# A nanobody against the helical surface of human CEP57

The target is human centrosomal protein of 57 kDa (CEP57).

Target sequence: MGHHHHHHSHMKQVSSRGGKSKKLSVTPPSSNGINEELSEVLQTLQDEFGQMSFDHQQLAKLIQESPTVELKDKLECELEALVGRMEAKANQITKVRKYQAQLEKQKLEKQ

Starting nanobody, numbered sequentially rather than by an antibody scheme: QVQLQESGGGLVQPGGSLRLSCAASGTTSEFYFMGWYRQAPGKERELVASIFNGGATNYAESVEGRFTISRDNVKNTLYLQMNSLKPEDTAMYYCRDFQSLSWGQGTQVTVSS

A model of the two together, with the target as the first chain:
Amino acid sequence: MGHHHHHHSHMKQVSSRGGKSKKLSVTPPSSNGINEELSEVLQTLQDEFGQMSFDHQQLAKLIQESPTVELKDKLECELEALVGRMEAKANQITKVRKYQAQLEKQKLEKQ
Amino acid sequence: QVQLQESGGGLVQPGGSLRLSCAASGTTSEFYFMGWYRQAPGKERELVASIFNGGATNYAESVEGRFTISRDNVKNTLYLQMNSLKPEDTAMYYCRDFQSLSWGQGTQVTVSS
Repeated sequence: MGHHHHHHSHMKQVSSRGGKSKKLSVTPPSSNGINEELSEVLQTLQDEFGQMSFDHQQLAKLIQESPTVELKDKLECELEALVGRMEAKANQITKVRKYQAQLEKQKLEKQ
Repeated sequence: QVQLQESGGGLVQPGGSLRLSCAASGTTSEFYFMGWYRQAPGKERELVASIFNGGATNYAESVEGRFTISRDNVKNTLYLQMNSLKPEDTAMYYCRDFQSLSWGQGTQVTVSS
């Protein structure tokens, strides 16, 4: 399920890879075309989660180094909010991966 | 007062597999958000994979497609299945509970021919 995708770190930021902007977005895509688009969305979501993971680590350091209980409590509220946003992003990633897996399974069953 | 105990590390050849385990215990009742970090000699600890209680997961790009994080909520145990291992995966692997900010003591993974 969740292996993916483009562990080839920087090849994926090539925006020209089949990513014609919105010229034909009205046409219903084939299952192959949809899977490629989902892979691009997945990469974007993973990059955003990666930034959130870095922010989480930085907040954790600030909490550990806080000189007062008042500042620590404020930063812990910020950390809790960040964790909520990270979970929401991870849920989006999980949904995209499940849909990709279902499309791949349906493709194999049609063969 | 969260205690985390990692196990399952060892020496393996490139292309091999290992499964890490982390038993979690303590006074917290949920272990809502957990993950695996790793630290190679001379480097900072880096997040490898994380998982929320509801099952949502995330992976570092360098391990995507090769590693799988999972959890057993009955045993309060976190797992990391590591496949297609490479020499750059050599590191001490740490389990973390992100709510309590607790760490385990680590388990060594060495990938060498």

Nothing here is measured: the complexes are predicted, and each effect on binding is inferred from how the modelled interface scores.

## CDR2 and the surrounding loops

The first variant has lysine in place of Thr57, in the binder's CDR2, and predicted affinity rises. Threonine only grazes target Ala90 and Thr94, and lysine does the same, so the contacts do not explain the gain. This variant becomes the parent, the best design so far, on which further mutations are made and against which they are judged.

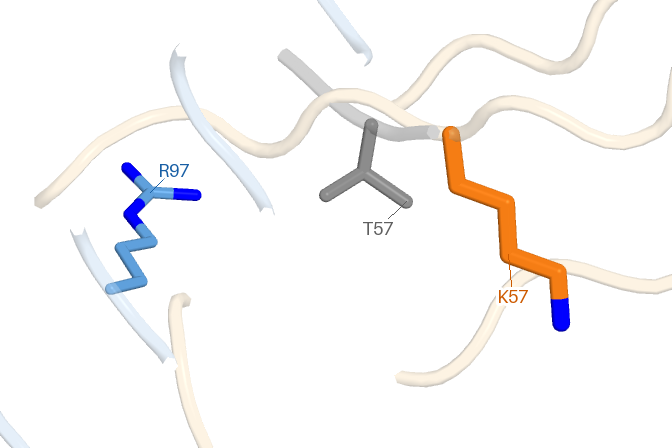
Lysine in place of Thr57 near target Arg97, with the old side chain gray, the new one orange and the target blue. Dashes in these pictures mark polar contacts in a single prediction; some don't hold up in repeat predictions, and the text doesn't count them.

With serine in place of Ala56, the next residue over, predicted affinity falls sharply. The alanine lies lightly against target Glu87, Ala90 and Asn91, whereas the serine variant cannot be placed reliably on the target. An added hydroxyl may find no suitable partner in this version of the loop, but that is a guess.

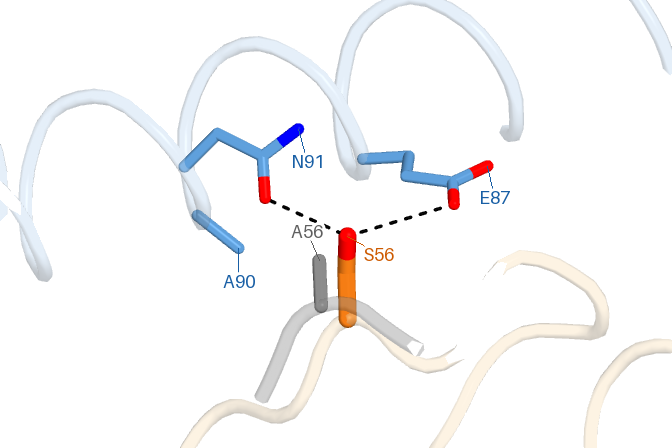
Serine in place of Ala56, beside target Glu87, Ala90 and Asn91.

Valine in place of Ser50, tyrosine in place of Phe52 and arginine in place of Ala56 make a variant that is far inferior by the score. Binder Ser50 just brushes target Phe49, but Phe52 nestles among target Phe49, Val83, Met86, Glu87 and Ala90. A hydroxyl could be costly in that largely nonpolar patch, though with three mutations and no dependable complex, the cause stays open.

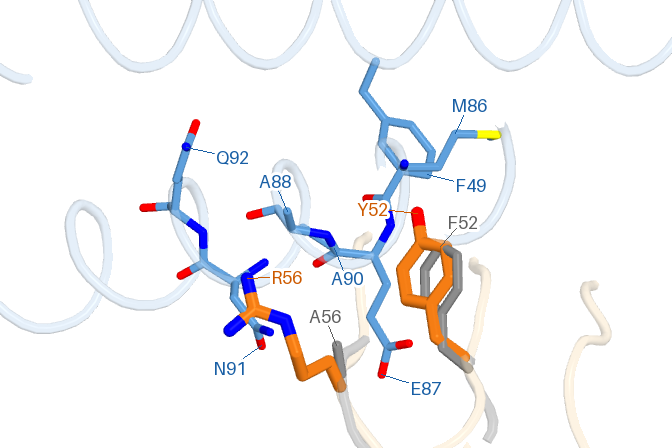
Tyrosine in place of Phe52 and arginine in place of Ala56, overlaid on the parent's pose near target Phe49, Met86, Glu87 and Asn91.

The next variant combines leucine in place of Phe52, alanine in place of Asn53 and, in CDR3, tyrosine in place of Phe98. Predicted affinity falls steeply, and the docking becomes uncertain. In the parent, Asn53 makes no lasting target contact, while Phe98 leans on target His56. The two altered aromatic positions are the likelier culprits, but neither is isolated.

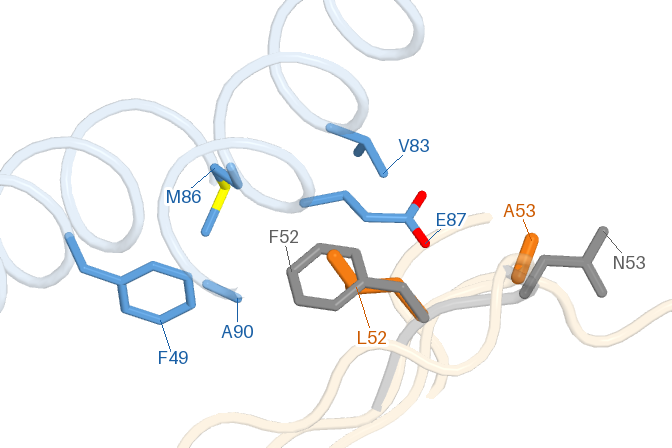
Leucine in place of Phe52 and alanine in place of Asn53, superposed on the parent's pose by target Phe49, Val83 and Met86.

Tryptophan in place of Phe33 in CDR1, histidine in place of Phe52 and glutamate in place of Asn58 together prove much inferior by the score. The parent's Phe33 covers target Val83 and Met86, and its Asn58 rests on target Phe49. No convincing complex emerges, perhaps because extra bulk, polarity and charge all arrive on a hydrophobic surface at once.

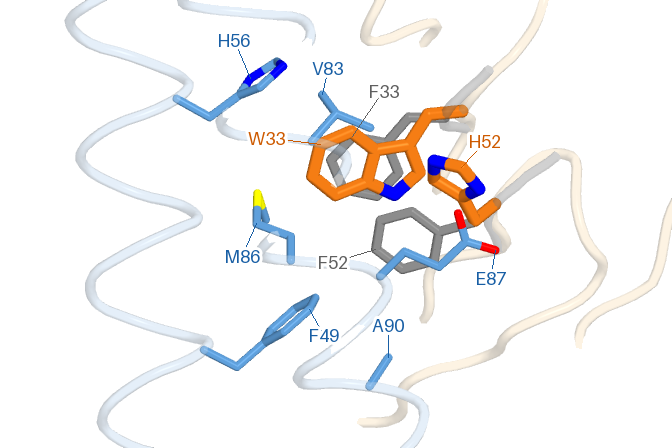
Tryptophan in place of Phe33 and histidine in place of Phe52, set on the parent's pose with target Phe49, His56, Val83 and Met86.

With tryptophan in place of Ala56 and serine in place of Arg96 in CDR3, predicted affinity falls a long way. Both original residues meet the target only lightly, Arg96 at target Ala60, and the variant finds no settled position. An indole may be too large where a methyl group already reaches the helix, although losing the arginine could also matter.

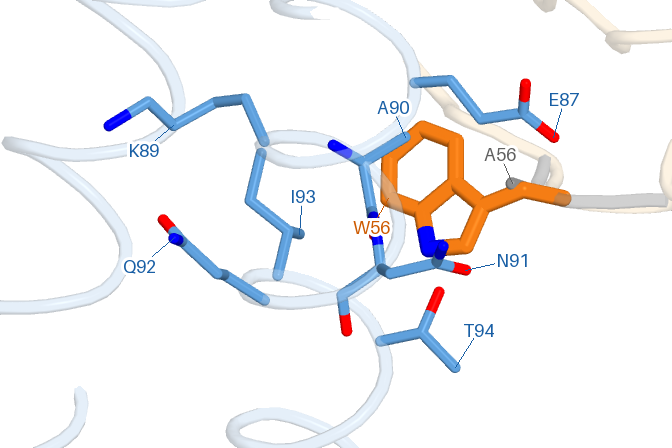
Tryptophan in place of Ala56, overlaid on the parent's pose beside target Glu87, Ala90, Asn91 and Thr94.

## The polar edges at target Gln46 and Glu87

Histidine in place of Asn58, in CDR2, is superior by the score. It keeps the asparagine's contact with target Phe49 and also lies against target Gln46, to which it forms a hydrogen bond. The imidazole plausibly suits this spot by offering a flat ring to the aromatic neighbour and a polar nitrogen to the amide. His58 joins Lys57 in the parent.

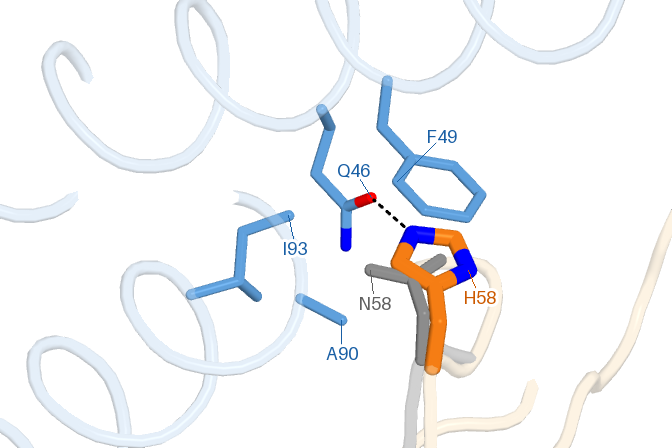
Histidine in place of Asn58, with target Gln46, Phe49, Ala90 and Ile93.

When the binder carries glutamate in place of Gly55 and methionine in place of Phe98, predicted affinity falls heavily. Gly55 skims target Glu87, so a carboxylate there could be repelled, and methionine removes the ring that meets target His56. The modelled complex is too uncertain to distinguish these explanations.

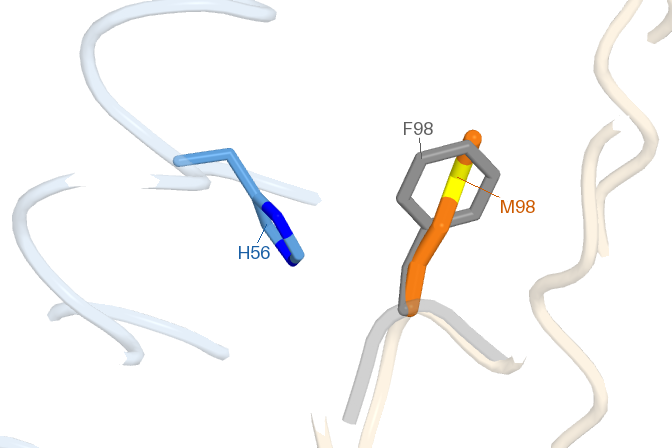
Methionine in place of Phe98, superposed on the parent's pose next to target His56.

Arginine in place of Gly55, tryptophan in place of Ala56 and glutamine in place of Tyr59 leave the design far inferior by the score. In the current parent, Ala56 sits against target Glu87 and shares a backbone hydrogen bond with it, while Tyr59 has one with target Gln46. The variant has no well-defined binding mode. Large side chains may keep this turn from approaching the helix, even when their charge looks complementary.

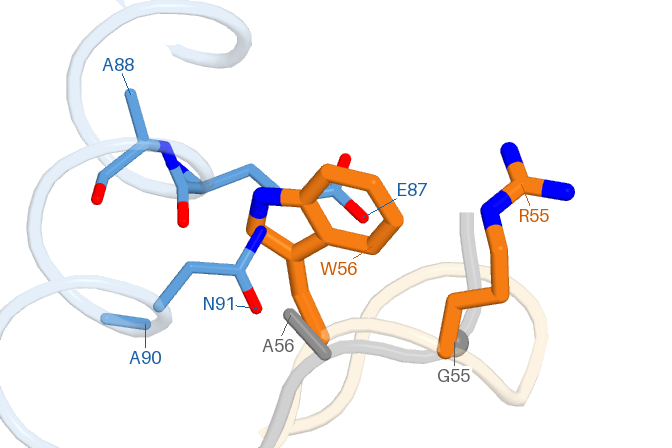
Arginine in place of Gly55 and tryptophan in place of Ala56, set on the parent's pose near target Glu87, Ala90 and Asn91.

Next come leucine in place of Phe33, threonine in place of Lys57 and asparagine in place of His58, and predicted affinity falls markedly. This undoes both earlier gains, including the histidine that bonds to target Gln46, and removes a ring touching target His56, Val83 and Met86. No reliable complex results, and the leucine cannot be judged apart from the reversions.

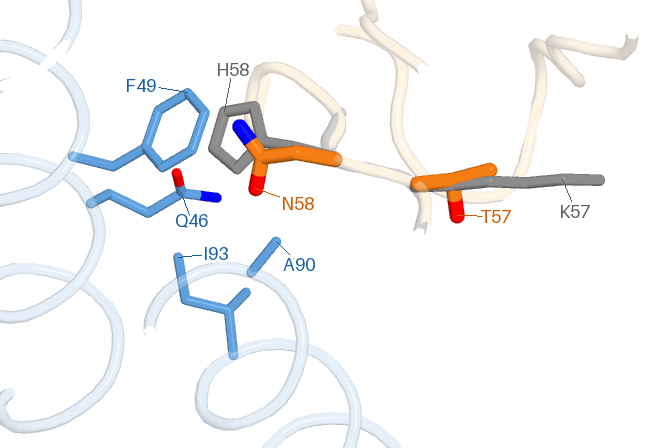
Asparagine in place of His58 and threonine in place of Lys57, overlaid on the parent's pose with target Gln46, Phe49 and Ile93.

Asparagine in place of Ala56, alone, is greatly inferior by the score. Yet it preserves alanine's packing and backbone hydrogen bond with target Glu87 and adds a further hydrogen bond to that residue. The contacts leave the loss unexplained, a reminder that an extra hydrogen bond need not improve a design.

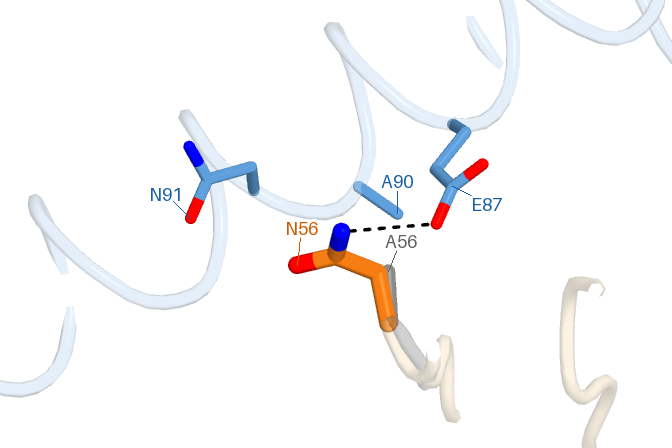
Asparagine in place of Ala56, beside target Glu87, Ala90 and Asn91.

With valine in place of Phe33, serine in place of Gly54 and serine in place of Ala56, predicted affinity rises. Val33 keeps target Val83 but gives up His56 and Met86. Binder Ser54 hydrogen-bonds to target Glu87, where glycine had a backbone bond. Binder Ser56 stays against Glu87 and trades its backbone bond for hydrogen bonds to target Glu87 and Asn91.

Small hydroxyl groups seem well matched to this polar stretch. Since Ser56 alone fared badly in an earlier parent, its value probably depends on its neighbours, and no single mutation can take the credit. All three are carried forward.

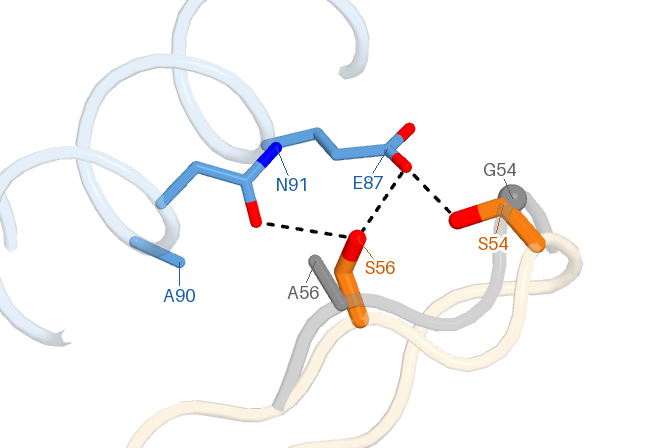
Serines in place of Gly54 and Ala56, with target Glu87, Ala90 and Asn91.

## CDR1 and CDR2 near target Val83

Arginine in place of Asn53 makes predicted affinity fall sharply. Neither side chain holds a consistent contact with the target, but binder Val33 loses its contact with target Val83. The effect therefore looks indirect, perhaps a change in how the two loops sit together.

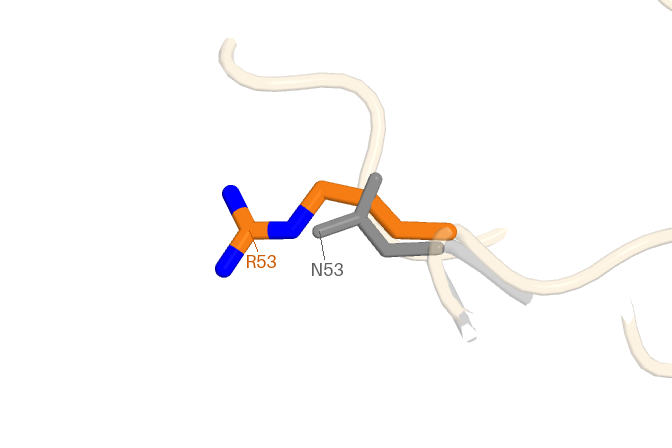
Arginine in place of Asn53, with no target residue near enough to show.

Glutamate in place of Val33, together with arginine in place of Asn53, is superior to the parent by the score. Glu33 lies against target Val83, despite the like charge of nearby target Glu87, which Arg53 now just reaches. The binder shifts: Ser54 gains a backbone hydrogen bond to target Glu87, framework Glu61 meets target Gln46, and Phe98 reaches target Val83, while Tyr59 loses its backbone bond to Gln46.

Only Glu33 separates this variant from the previous one, so it makes the difference when Arg53 is present. Possibly the arginine offsets the neighbouring negative charges and the two work as a pair. Both enter the parent.

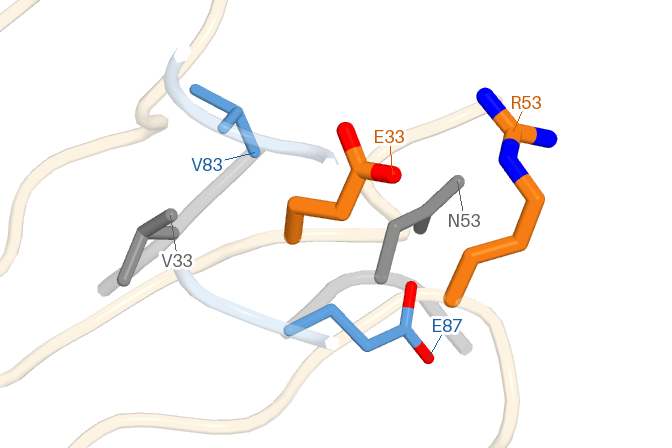
Glutamate in place of Val33 and arginine in place of Asn53, near target Val83 and Glu87.

## CDR3 and the base of CDR2

Serine in place of Phe98 is far inferior by the score. The phenylalanine spans target His56 and Val83 and has a backbone hydrogen bond to His56, whereas serine only brushes target His56 and Ala60. Binder Glu33 also leaves target Val83 and Glu87, and Phe52 loses target Ala90. New contacts from binder Tyr32 to target Glu80 and Val83, and the restored Tyr59 bond, do not compensate. The ring probably helps seat the other loops.

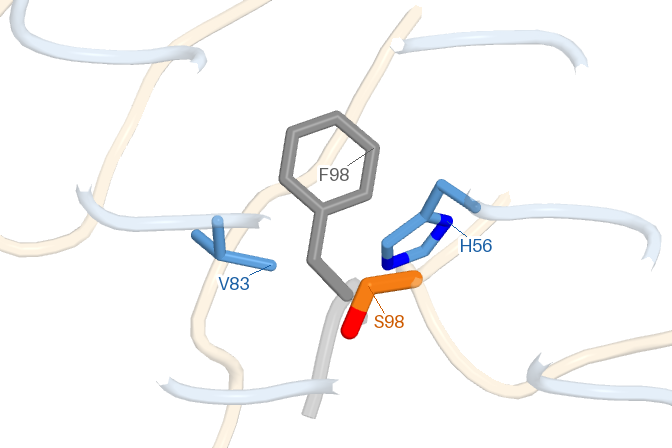
Serine in place of Phe98, with target His56 and Val83.

With glutamine in place of Arg53, predicted affinity falls steeply. The faint contact with target Glu87 disappears and the binder moves on the target. That is a large penalty for so slight a contact, and it fits the idea that a positive charge is needed here once binder Glu33 lies close to target Glu87.

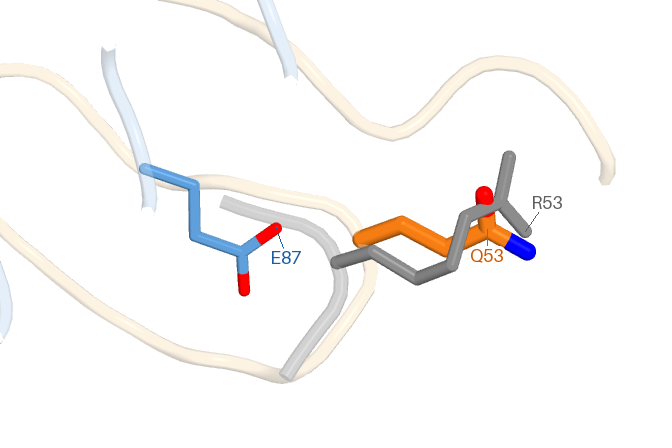
Glutamine in place of Arg53, near target Glu87.

A variant with arginine in place of Phe52 is much inferior by the score, and its placement becomes unreliable. Here position 52 changes alone, so the loss belongs to it. A flexible, charged side chain is presumably a poor substitute for a ring lodged among target Phe49, Val83, Met86 and Ala90, even with Glu87 nearby.

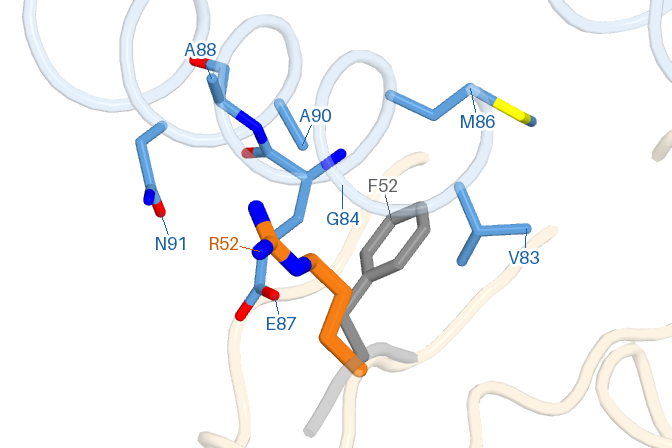
Arginine in place of Phe52, superposed on the parent's pose among target Val83, Met86, Glu87 and Ala90.

For phenylalanine in place of Ser50, isoleucine in place of Phe52 and serine in place of Arg53, predicted affinity falls drastically, with no trustworthy complex. Ser50 lies at the fringe of target Phe49, but adding a ring there does not rescue a binder stripped of both Phe52 and Arg53, and it may cause crowding of its own.

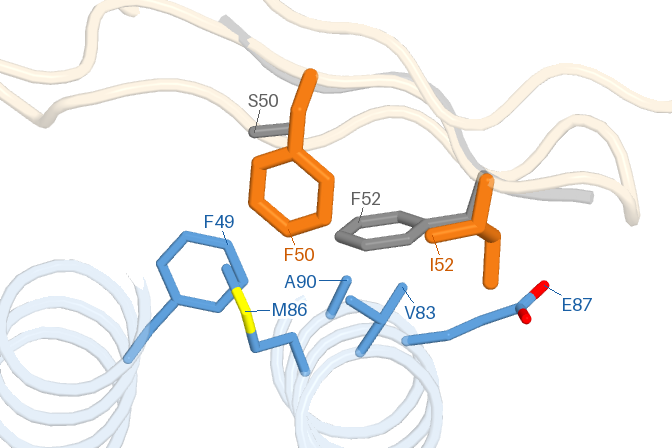
Phenylalanine in place of Ser50 and isoleucine in place of Phe52, set on the parent's pose by target Phe49, Val83 and Met86.

Threonine in place of Ser50 with leucine in place of Arg53 comes out far inferior by the score. Their light contacts with target Phe49 and Glu87 vanish and the binder shifts. It loses the backbone hydrogen bonds from Ser54 to target Glu87 and from Phe98 to target His56, along with Glu61's contact with target Gln46. Removing the positive charge is again a plausible cause, though the threonine may contribute.

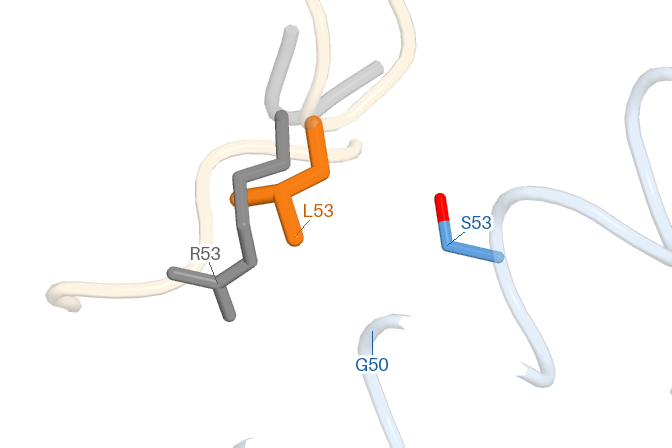
Leucine in place of Arg53, with the parent overlaid on the new pose near target Gly50 and Ser53.

## The whole interface

The best design is the variant that introduced Glu33 and Arg53 together, and it also carries Ser54, Ser56, Lys57 and His58. It is far superior to the starting nanobody by the score, and its interface is predicted with confidence.

Final sequence: QVQLQESGGGLVQPGGSLRLSCAASGTTSEFYEMGWYRQAPGKERELVASIFRSGSKHYAESVEGRFTISRDNVKNTLYLQMNSLKPEDTAMYYCRDFQSLSWGQGTQVTVSS

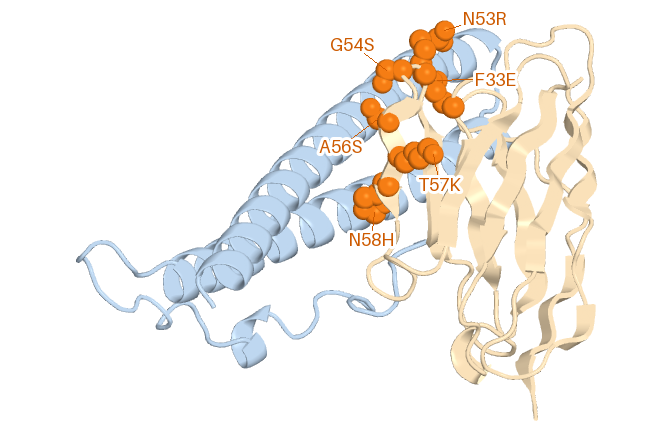
The final complex, with the target pale blue, the binder pale orange and the side chains that differ from the start as orange spheres.

The predictions favor two aromatic anchors on the binder: Phe52 in the patch formed by target Phe49, Val83, Met86 and Ala90, and Phe98 against target His56 and Val83. Binder Leu47 on target Phe49 and Leu101 on target Ala60, Ile63 and Leu79 extend the nonpolar contact, and framework Glu64 forms a salt bridge with target Arg97, although these three positions were never varied.

Around that core, the models prefer compact hydrogen-bonding side chains: histidine at binder position 58 for target Gln46, and serines at 54 and 56, tested as part of a group, for target Glu87 and Asn91. Lysine at 57 helps for reasons the contacts do not reveal. Glu33 and Arg53 are best treated as a unit.

The predictions argue against replacing either anchor, putting bulky residues at binder positions 55 and 56, or separating Arg53 from Glu33. They also show that a mutation rejected alone can belong to a favorable combination, so each should be judged alongside its neighbours.